Antibody Fv variants against a Mu-like prophage FluMu N-terminal domain-containing protein

The surface this Fv covers consists mostly of β-strands, with adjoining loops and an arginine from a helix, and it offers both aliphatic side chains and exposed backbone. It belongs to a Mu-like prophage FluMu N-terminal domain-containing protein from Acetobacteraceae. Every structure and change in binding described here is computed, not measured.

Target: MDTPEGKENMENGKPDDAKTGTPPKPKPAAKVLGHVLTKGHSIKLHEGDTVITCAEPGFMRAGMKHPHMKVHPKGSLTEEQLKMLRAEPKISVIEIGG

Starting design: VH: QVQLQESGPGLVKPSETLSLTCTVSGFSVKTSANHWVRQAPGKGLEWLGVIILGPIQAYNTPFTSRLTISVDTSKNQFSLKLSSVTAADTAVYYCARSDRGAFDHWGQGTLVTVSS VL: EIVLTQSPDFQSVTPKEKVTITCRASQSVGDYLHWYQQKPDQSPKLLIKHATTLVSGIPSRFSGSGSGTDFTLTINSLEAEDAATYYCQQGGIIPYTFGQGTKLEIK

Modelled complex:
């Protein structure tokens, strides 16, 4: 019912990707173009991720507070949110892959 | 005020590792997005990768297996290591700072030749 | 990867004439499209950032226009010192990419 792990499922999260049955050609894995090192952890940057950095942590824009840096997984930001964030000088929007 | 300067060997043998350092002044590597860009003789500009705020690293697709960008915040430097070089890696190497994706400051560039 | 295609590859131009260089992106980059000038044996110099914003210290004869996929750099009255190679660059989607360049010569 509930997805057991929010962060970890970014690589393993789509059952459909794993459930193609007998030996059909596997779907391509999302490309890993980089990493974020935080507090002894390494987070992979996959195609479709968006990295948002903010010059003033706590700044509100597009309906959310922005920390200094956050990785947003594919599909977690709407096009309207991205448009607002790209227009903001205090915010840097960095899309991965494309 | 804002300055970037590349340093490192100008000649590297095939199969070895190309190593360059960019020394930065007028800003902190911890607060910026810092890039390596190269230009083969007579050719266009090729983006290699970035280190952002220190912990964030991303690389151009052909280089993900052999390129490492790192930062030394105590020296205000960031560095490039490109392993297993060939003659195709001969180029002028630039370090550059970006602001929201625009490269507003560049080093002067350093030619690295890969030759036996 | 976003491919940036510049046109023309090369142009020979008389001083004081208007020059137009185009850059087409293979998919939308919004306004994260930037223009650079590079003279022989020099590093690139940023001219226009975010499609239309003239960088401080760049002569006002340079301007940029466009958004999304189609962009233009204009030099309204070409000066002799404008002989250089010009590049567009997208900075919105990693990997960042450059156009192939446009070389301007003075007749």
């Amino acid at each position: 019912m509930d997805t057991p792990e929010g962060k970890e499922n970014m690589e393993n999260g789509k059952p459909d990707d794993a459930k193609t049955g007998t030996p059909p050609k596997p779907k391509p894995a999302a490309k890993v173009l980089g990493h974020v090192l935080t507090k002894g952890h390494s987070i992979k940057l996959h195609e479709g991720d968006t990295v948002i950095t903010c010059a003033e942590p706590g700044f509100m824009r597009a309906g959310m507070k922005h920390p200094h840096m956050k990785v947003h997984p594919k599909g977690s930001l709407t096009e309207e949110q991205l448009k607002m964030l790209r227009a903001e000088p205090k915010i840097s929007v960095i899309e991965i892959g494309g | 005020q804002v300055q970037l300067q590349e340093s490192g060997p100008g000649l590297v043998k095939p199969s070895e590792t190309l190593s360059l350092t960019c020394t930065v002044s007028g800003f902190s590597v911890k607060t910026s997005a810092n890039h390596w860009v190269r230009q083969a003789p007579g050719k266009g500009l090729e983006w290699l990768g970035v280190i952002i705020l220190g912990p964030i690293q991303a690389y151009n697709t052909p280089f993900t297996s052999r390129l490492t960008i790192s930062v030394d915040t105590s020296k205000n430097q960031f560095s490039l290591k490109l392993s297993s070089v060939t003659a195709a890696d001969t180029a002028v190497y630039y370090c550059a700072r970006s602001d929201r994706g625009a490269f507003d400051h560049w080093g002067q560039g350093t030619l690295v030749t890969v030759s036996s | 990867e976003i491919v940036l295609t510049q046109s023309p590859d090369f142009q020979s131009v008389t001083p004081k004439e208007k020059v137009t260089i185009t850059c087409r992106a293979s998919q939308s980059v919004g306004d994260y499209l930037h223009w650079y000038q590079q003279k022989p044996d020099q590093s690139p110099k940023l001219l226009i950032k975010h499609a239309t914003t003239l960088v401080s210290g760049i002569p006002s004869r340079f301007s940029g226009s466009g958004s999304g996929t189609d962009f233009t750099l204009t030099i309204n009255s070409l000066e002799a010192e404008d002989a250089a190679t010009y590049y567009c660059q997208q900075g919105g989607i990693i990997p960042y990419t450059f156009g192939q360049g446009t070389k301007l010569e003075i007749k």

Binder residues carry H: or L: for the heavy or light chain, and residues without a prefix are the target's. Numbering is sequential along each chain and follows no antibody scheme. At the start, CDR-H2 makes backbone hydrogen bonds with Leu33, His35 and Leu37, and CDR-L3 does the same with Glu95 and Gly97, while CDR-L1 and CDR-H3 meet Arg86. Each trial is made on the template, the best design so far, and judged against it.

Trial 1. L:Gly92Pro replaces a CDR-L3 glycine whose backbone hydrogen-bonds to that of Glu95. The variant ranks lower and is dropped. The bond survives, so the contacts do not explain the loss, although a proline ring may restrict the loop unfavorably.

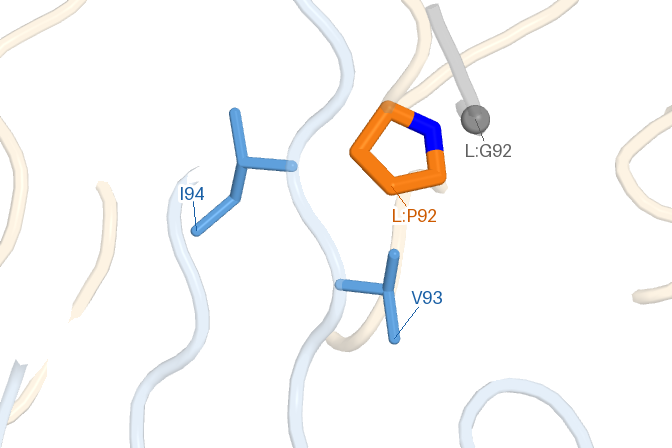
L:Gly92Pro beside Val93 and Ile94, with the old side chain gray, the new one orange and target residues blue. Throughout, dashed lines are the polar contacts of just the one model drawn; the text follows the consensus of the predictions, so the two can differ.

Trial 2. L:Tyr32Trp enlarges the CDR-L1 ring that lies against Arg86. The ranking is essentially unchanged, and the template keeps tyrosine. The indole also rests on Arg86, and H:Ile56 gains Val51, but H:Leu53 leaves His68 and L:Gly92 loses its bond to Glu95. These changes may roughly cancel.

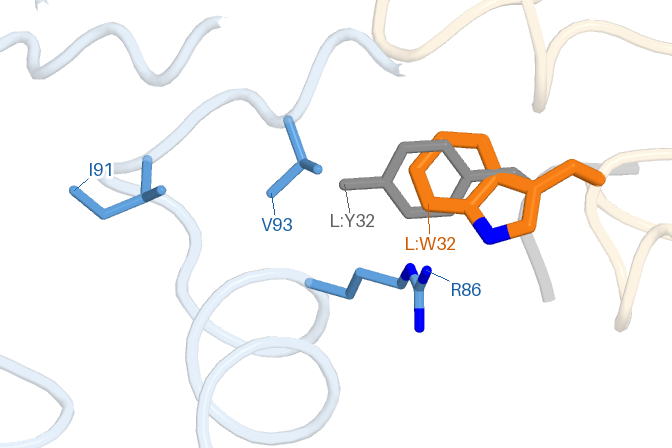
L:Tyr32Trp with Arg86, Ile91 and Val93.

Trial 3. H:Pro55Asn/L:Ile93Asn alters a CDR-H2 proline that touches Leu37 and pairs with its backbone, and a CDR-L3 isoleucine that leans on Glu95. The variant is about level with the template and is not kept. H:Asn55 retains both contacts and adds a hydrogen bond to the Leu37 backbone, while L:Asn93 trades Glu95 for a bond to the Gly97 backbone. The new bonds perhaps only repay the cost of desolvating two amides.

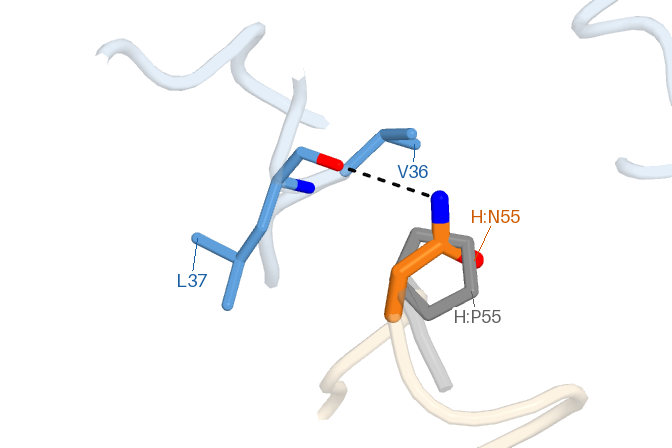
H:Pro55Asn with Val36 and Leu37.

Trial 4. L:Pro95Leu removes a CDR-L3 proline that only grazes Leu33. The modelled interface deteriorates, so proline stays. Leucine merely brushes Gly97, and the heavy chain loses contacts with His68, Met69 and the Arg86 backbone. Such remote effects suggest that the proline shapes the loop and helps seat the two domains on the target.

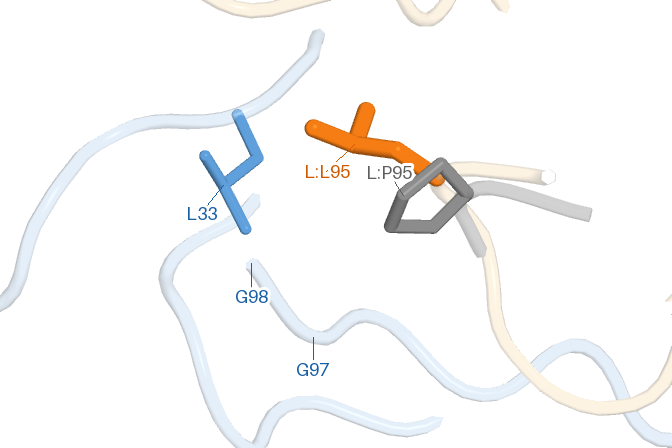
L:Pro95Leu with Leu33, Gly97 and Gly98.

Trial 5. H:Leu53His/L:Ile93Arg replaces the CDR-H2 leucine lying on Thr53 and His68 and the isoleucine beside Glu95. The ranking hardly moves, and the template stands. Histidine keeps only Thr53, whereas arginine lies along Glu95 and Gly97, forms a salt bridge with Glu95 and bonds to the Gly98 backbone. A gain at one site could be masking a loss at the other.

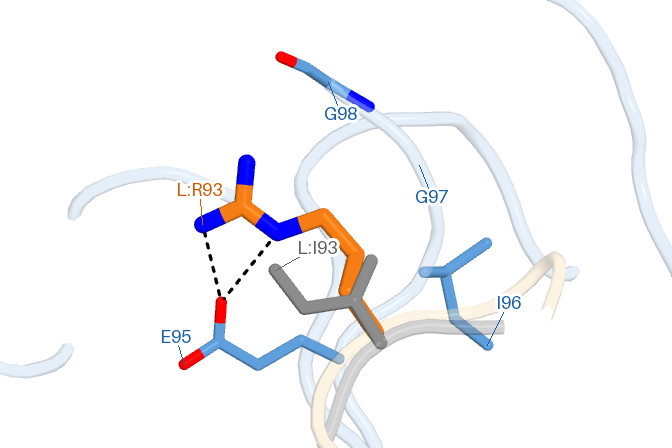
L:Ile93Arg with Glu95, Ile96, Gly97 and Gly98.

Trial 6. H:Pro55Gln changes only the proline that rests on Leu37 and pairs with its backbone. The variant is superior by the score and becomes the template. Glutamine keeps the backbone bond and gives up the packing, so no new contact accounts for the gain. Possibly a more flexible backbone settles better along the target strand.

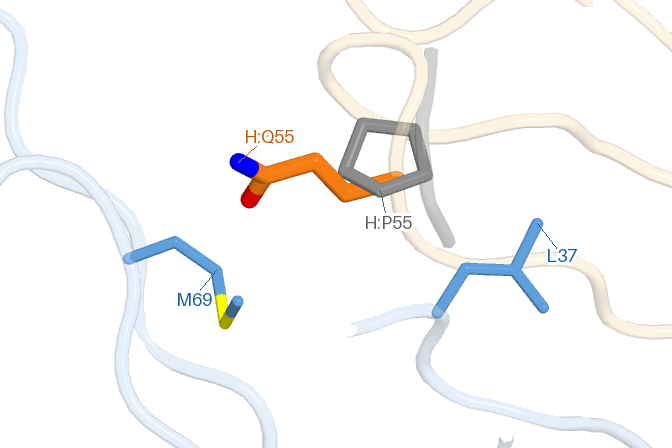
H:Pro55Gln with Leu37 and Met69.

Trial 7. H:Ala58Asp/H:Tyr59Met changes neighbors in CDR-H2: an alanine in faint contact with Leu33 and Gly34, and a tyrosine whose backbone pairs with Leu33. The variant ranks far lower and is discarded. The Fv can no longer be placed reliably, so its contacts cannot be read. A carboxylate beside a nonpolar stretch and the loss of the ring are both plausible causes.

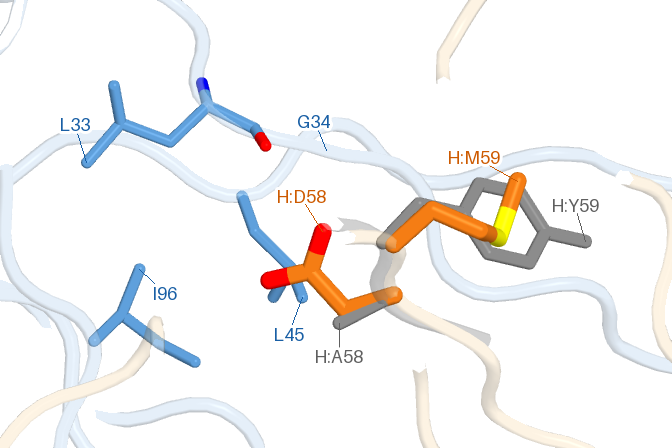
H:Ala58Asp/H:Tyr59Met with Leu33, Gly34, Leu45 and Ile96, the old binder laid onto the new pose.

Trial 8. H:Ile56His/L:Tyr32Glu replaces the CDR-H2 isoleucine nestled against Val36 and Met69 and the tyrosine on Arg86. The result is far inferior by the score, and neither mutation is kept. Again the predicted pose is uncertain. Glutamate could in principle pair with Arg86, but it removes a broad ring, and a polar imidazole probably suits the hydrophobic patch poorly.

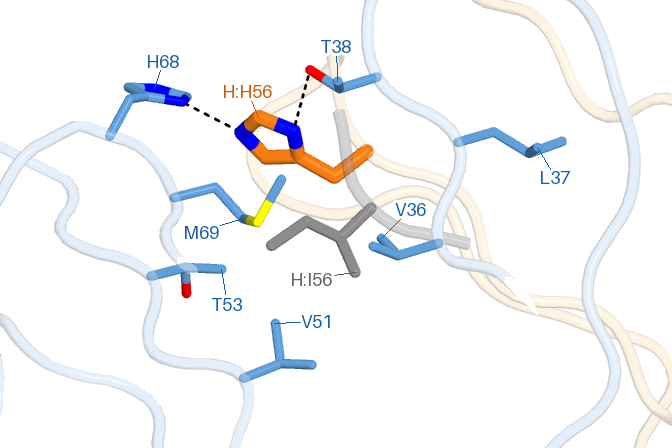
H:Ile56His among Val36, Val51, Thr53, His68 and Met69.

Trial 9. L:Tyr32Trp again enlarges the ring on Arg86, now with H:Gln55 present. The modelled interface improves, and tryptophan enters the template. It stays on Arg86, while H:Gln55 and H:Arg100 in CDR-H3 gain hydrogen bonds to the backbones of Leu37 and Pro89, respectively. H:Arg100 leaves Ser92, and L:Gly92 and L:Ile93 lose their hold on Glu95. Since the same mutation is neutral in trial 2, its value seems to depend on how CDR-H2 sits.

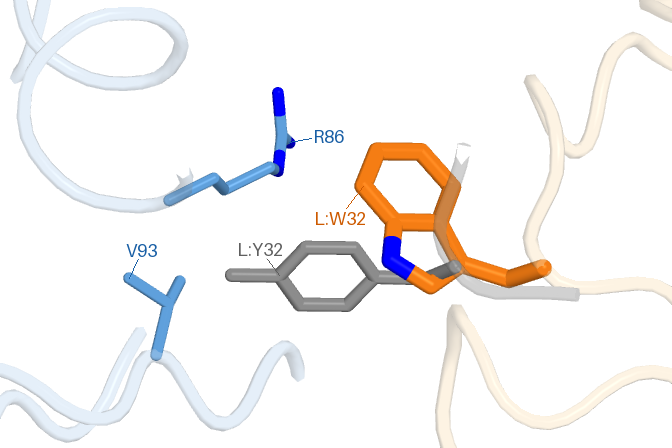
L:Tyr32Trp with Arg86 and Val93.

Trial 10. L:Gly92Ala/L:Ile93Tyr enlarges a glycine that now only skims Glu95 and an isoleucine that now rests on Gly97. The variant ranks lower and is set aside. Alanine gains nothing, tyrosine spreads over Glu95, Gly97 and Gly98, and H:Arg100 loses its bond to Pro89. Covering the glycine-rich end of the target, which is probably mobile, may be worth little.

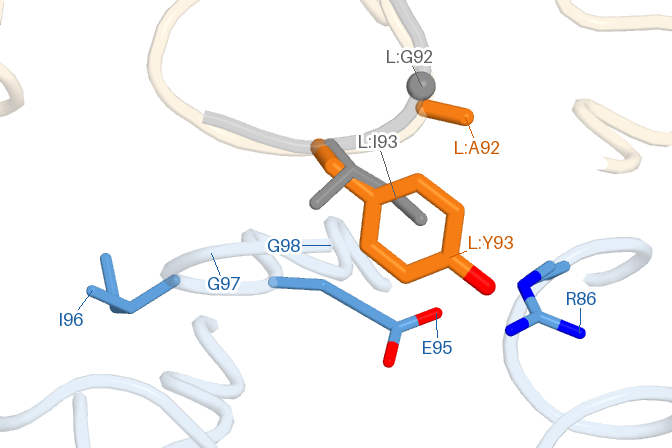
L:Gly92Ala/L:Ile93Tyr with Arg86 and Glu95 through Gly98.

Trial 11. H:Tyr59Pro/L:Trp32Phe replaces the tyrosine paired with Leu33 and shrinks the ring on Arg86. The modelled interface deteriorates sharply, leaving the template as it is. Phenylalanine still meets Arg86, but proline, which has no amide hydrogen, loses the Leu33 bond. Framework residue H:Thr64 also leaves Leu33, and the bonds gained in trial 9 disappear, though CDR-H2 adds contacts with Met69 and Leu45. Broken strand pairing is the likelier cause, but it is not isolated.

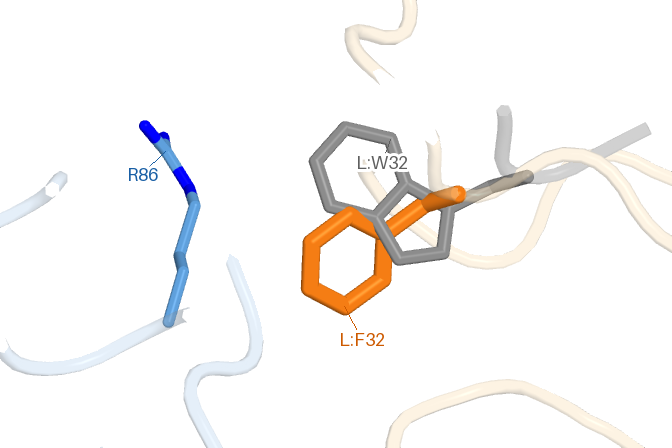
L:Trp32Phe with Arg86.

Trial 12. H:Gln55Tyr/L:Trp32Tyr puts tyrosines in place of the glutamine bonded to Leu37 and the tryptophan on Arg86. The variant ranks much lower and is dropped. In a shifted pose, H:Tyr55 keeps the backbone pairing and reaches His68 and Met69, L:Tyr32 adds Val93, and CDR-L3 regains Glu95. However, H:Ile52, H:Leu53 and H:Ile56 lose Ile94, Thr53 and Val36, respectively. That central packing apparently matters more than the added contacts.

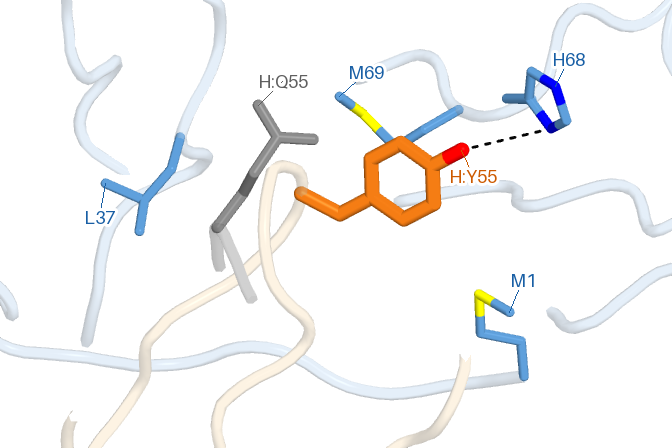
H:Gln55Tyr with Met1, Leu37, His68 and Met69, the old binder laid onto the new pose.

Trial 13. H:Tyr59Trp/L:Ile93Asn changes the tyrosine paired with Leu33 and the isoleucine on Gly97. The pair is greatly inferior by the score and is not carried forward. Tryptophan keeps the backbone bond and covers Leu33, Gly34 and His35, and asparagine bonds to the Gly97 backbone, but H:Thr64 loses Leu33. The indole may disturb the fit there, though a cost from asparagine cannot be excluded.

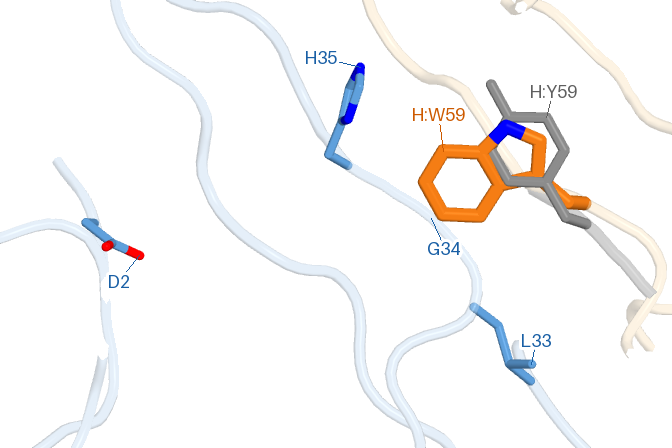
H:Tyr59Trp with Asp2, Leu33, Gly34 and His35.

Trial 14. H:Tyr59Arg changes the same partner of Leu33 on its own. The variant ranks far lower, and tyrosine stays. Arginine preserves the backbone pairing and bonds to His35, and CDR-L3 gains contacts with Arg86 and Glu95. Yet H:Thr64 again leaves Leu33, and the bonds gained in trial 9 go. Backbone pairing is thus not enough here, and the tyrosine side chain probably helps organize the binder around Leu33.

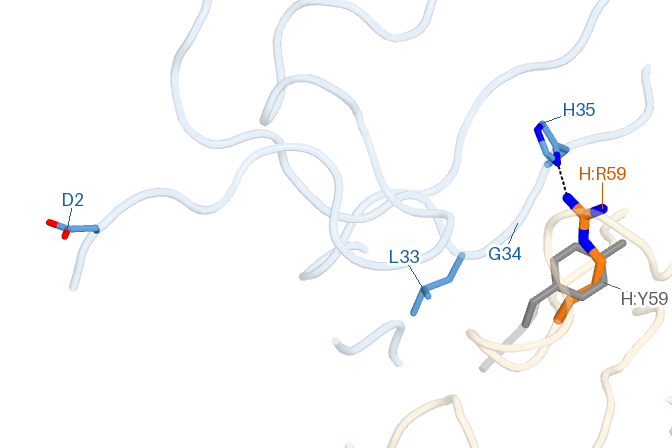
H:Tyr59Arg with Asp2, Leu33, Gly34 and His35.

Trial 15. H:Gln57Ile/L:Gly92Arg replaces a CDR-H2 glutamine paired with the His35 backbone and the glycine at the fringe of Glu95. The modelled interface improves, and both mutations join the template. Isoleucine keeps the pairing and adds packing against His35 and Leu37, while arginine forms a salt bridge with Glu95, albeit near the positive Arg86. The pose shifts, bringing H:Thr61 onto Leu33, drawing L:Trp32 away from Arg86 and breaking the H:Arg100 bond to Pro89. Either the strand-favoring β-branched residue or the ion pair could supply the gain.

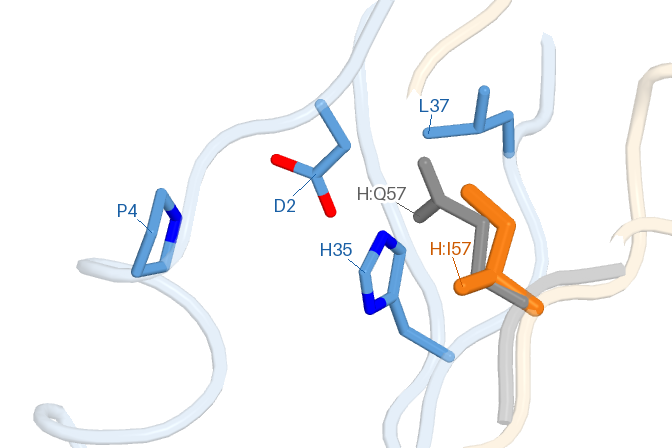
H:Gln57Ile with Asp2, Pro4, His35 and Leu37.

Trial 16. H:Tyr59Gln/L:Arg92Tyr replaces the tyrosine, which now touches Gly34 as well as pairing with Leu33, and the arginine bridged to Glu95. The variant is far inferior by the score and is discarded. Glutamine keeps only the backbone bond, and L:Tyr92 exchanges the salt bridge for contact with Arg86. The pose moves, restoring some packing on either side of the site, but H:Thr61 and H:Thr64 both leave Leu33. This resembles trial 14, although the lost ion pair may contribute.

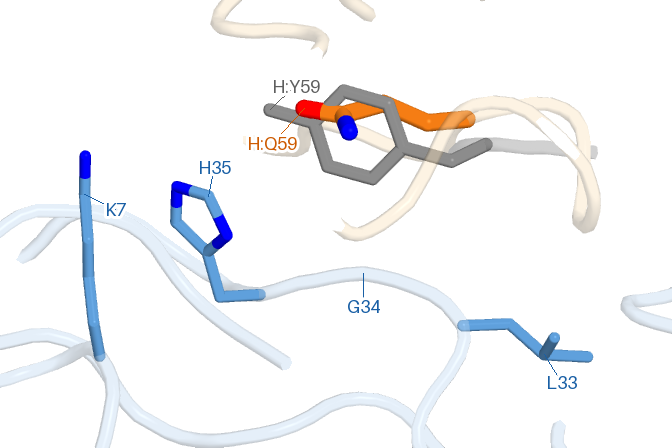
H:Tyr59Gln with Lys7, Leu33, Gly34 and His35.

Trial 17. L:Gly30Leu/L:Trp32Tyr changes a CDR-L1 glycine with no consistent target contact and the tryptophan that now scarcely reaches Arg86. The variant ranks higher and becomes the template. The pose adjusts, and both new side chains lie against Arg86. An aliphatic group and a ring plausibly suit its long stem and flat guanidinium, but their separate contributions are unknown.

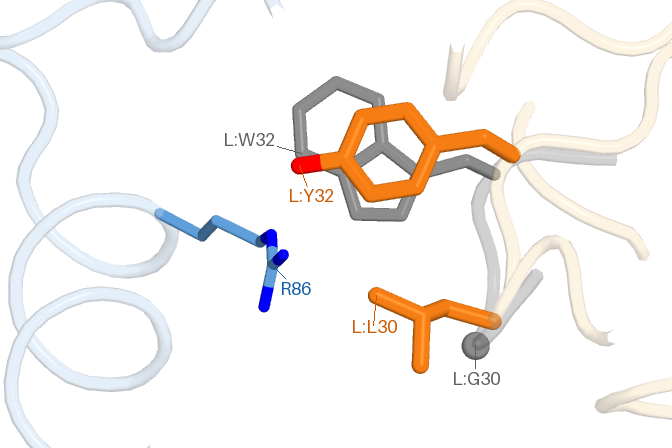
L:Gly30Leu/L:Trp32Tyr with Arg86.

The design from trial 17 is the best overall, and its predicted binding ranks far above that of the start. It carries H:Pro55Gln/H:Gln57Ile/L:Gly30Leu/L:Gly92Arg, with L:Tyr32 restored, and its interface is modelled with confidence.

Final design: VH: QVQLQESGPGLVKPSETLSLTCTVSGFSVKTSANHWVRQAPGKGLEWLGVIILGQIIAYNTPFTSRLTISVDTSKNQFSLKLSSVTAADTAVYYCARSDRGAFDHWGQGTLVTVSS VL: EIVLTQSPDFQSVTPKEKVTITCRASQSVLDYLHWYQQKPDQSPKLLIKHATTLVSGIPSRFSGSGSGTDFTLTINSLEAEDAATYYCQQGRIIPYTFGQGTKLEIK

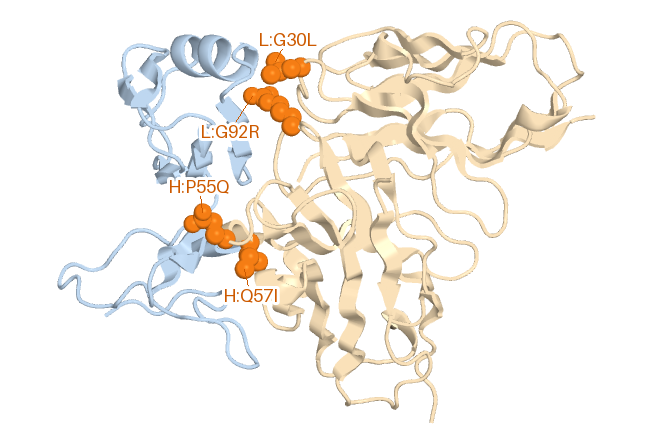
The whole final complex, with the target pale blue, the binder pale orange and side chains that differ from the start as orange spheres.

The predictions favor a binder that pairs with two stretches of target backbone: H:Gln55, H:Ile57 and H:Tyr59 with Leu37, His35 and Leu33, and L:Ile94 with Glu95 and Gly97. Aliphatic side chains fill in around these bonds, with H:Ile52 on Ile94, H:Leu53 on Thr53, H:Ile56 among Val36, Val51 and Met69, H:Ile57 on His35 and Leu37, and L:Ile94 on Ile96. At the margins, H:Thr61 and H:Thr64 touch Lys31 and Leu33, and H:Arg100 bonds to the backbones of Pro89 and Ile91. For the light chain, the predictions favor leucine at L:30 and a ring at L:32 against Arg86, and a positive side chain at L:92 facing Glu95, although L:Leu30 and L:Arg92, like H:Ile57, are tested only in pairs.

They argue most strongly for keeping H:Tyr59, since every variant without it ranks far lower, including the one that changes nothing else. They also disfavor adding proline at L:92 or replacing it with leucine at L:95. Less certainly, because the evidence comes from paired mutations, they disfavor a bulky ring at H:55, a polar residue at H:56 and an acid at H:58 or L:32. Extra peripheral contacts bring little predicted benefit when the central packing or the fit around Leu33 is lost.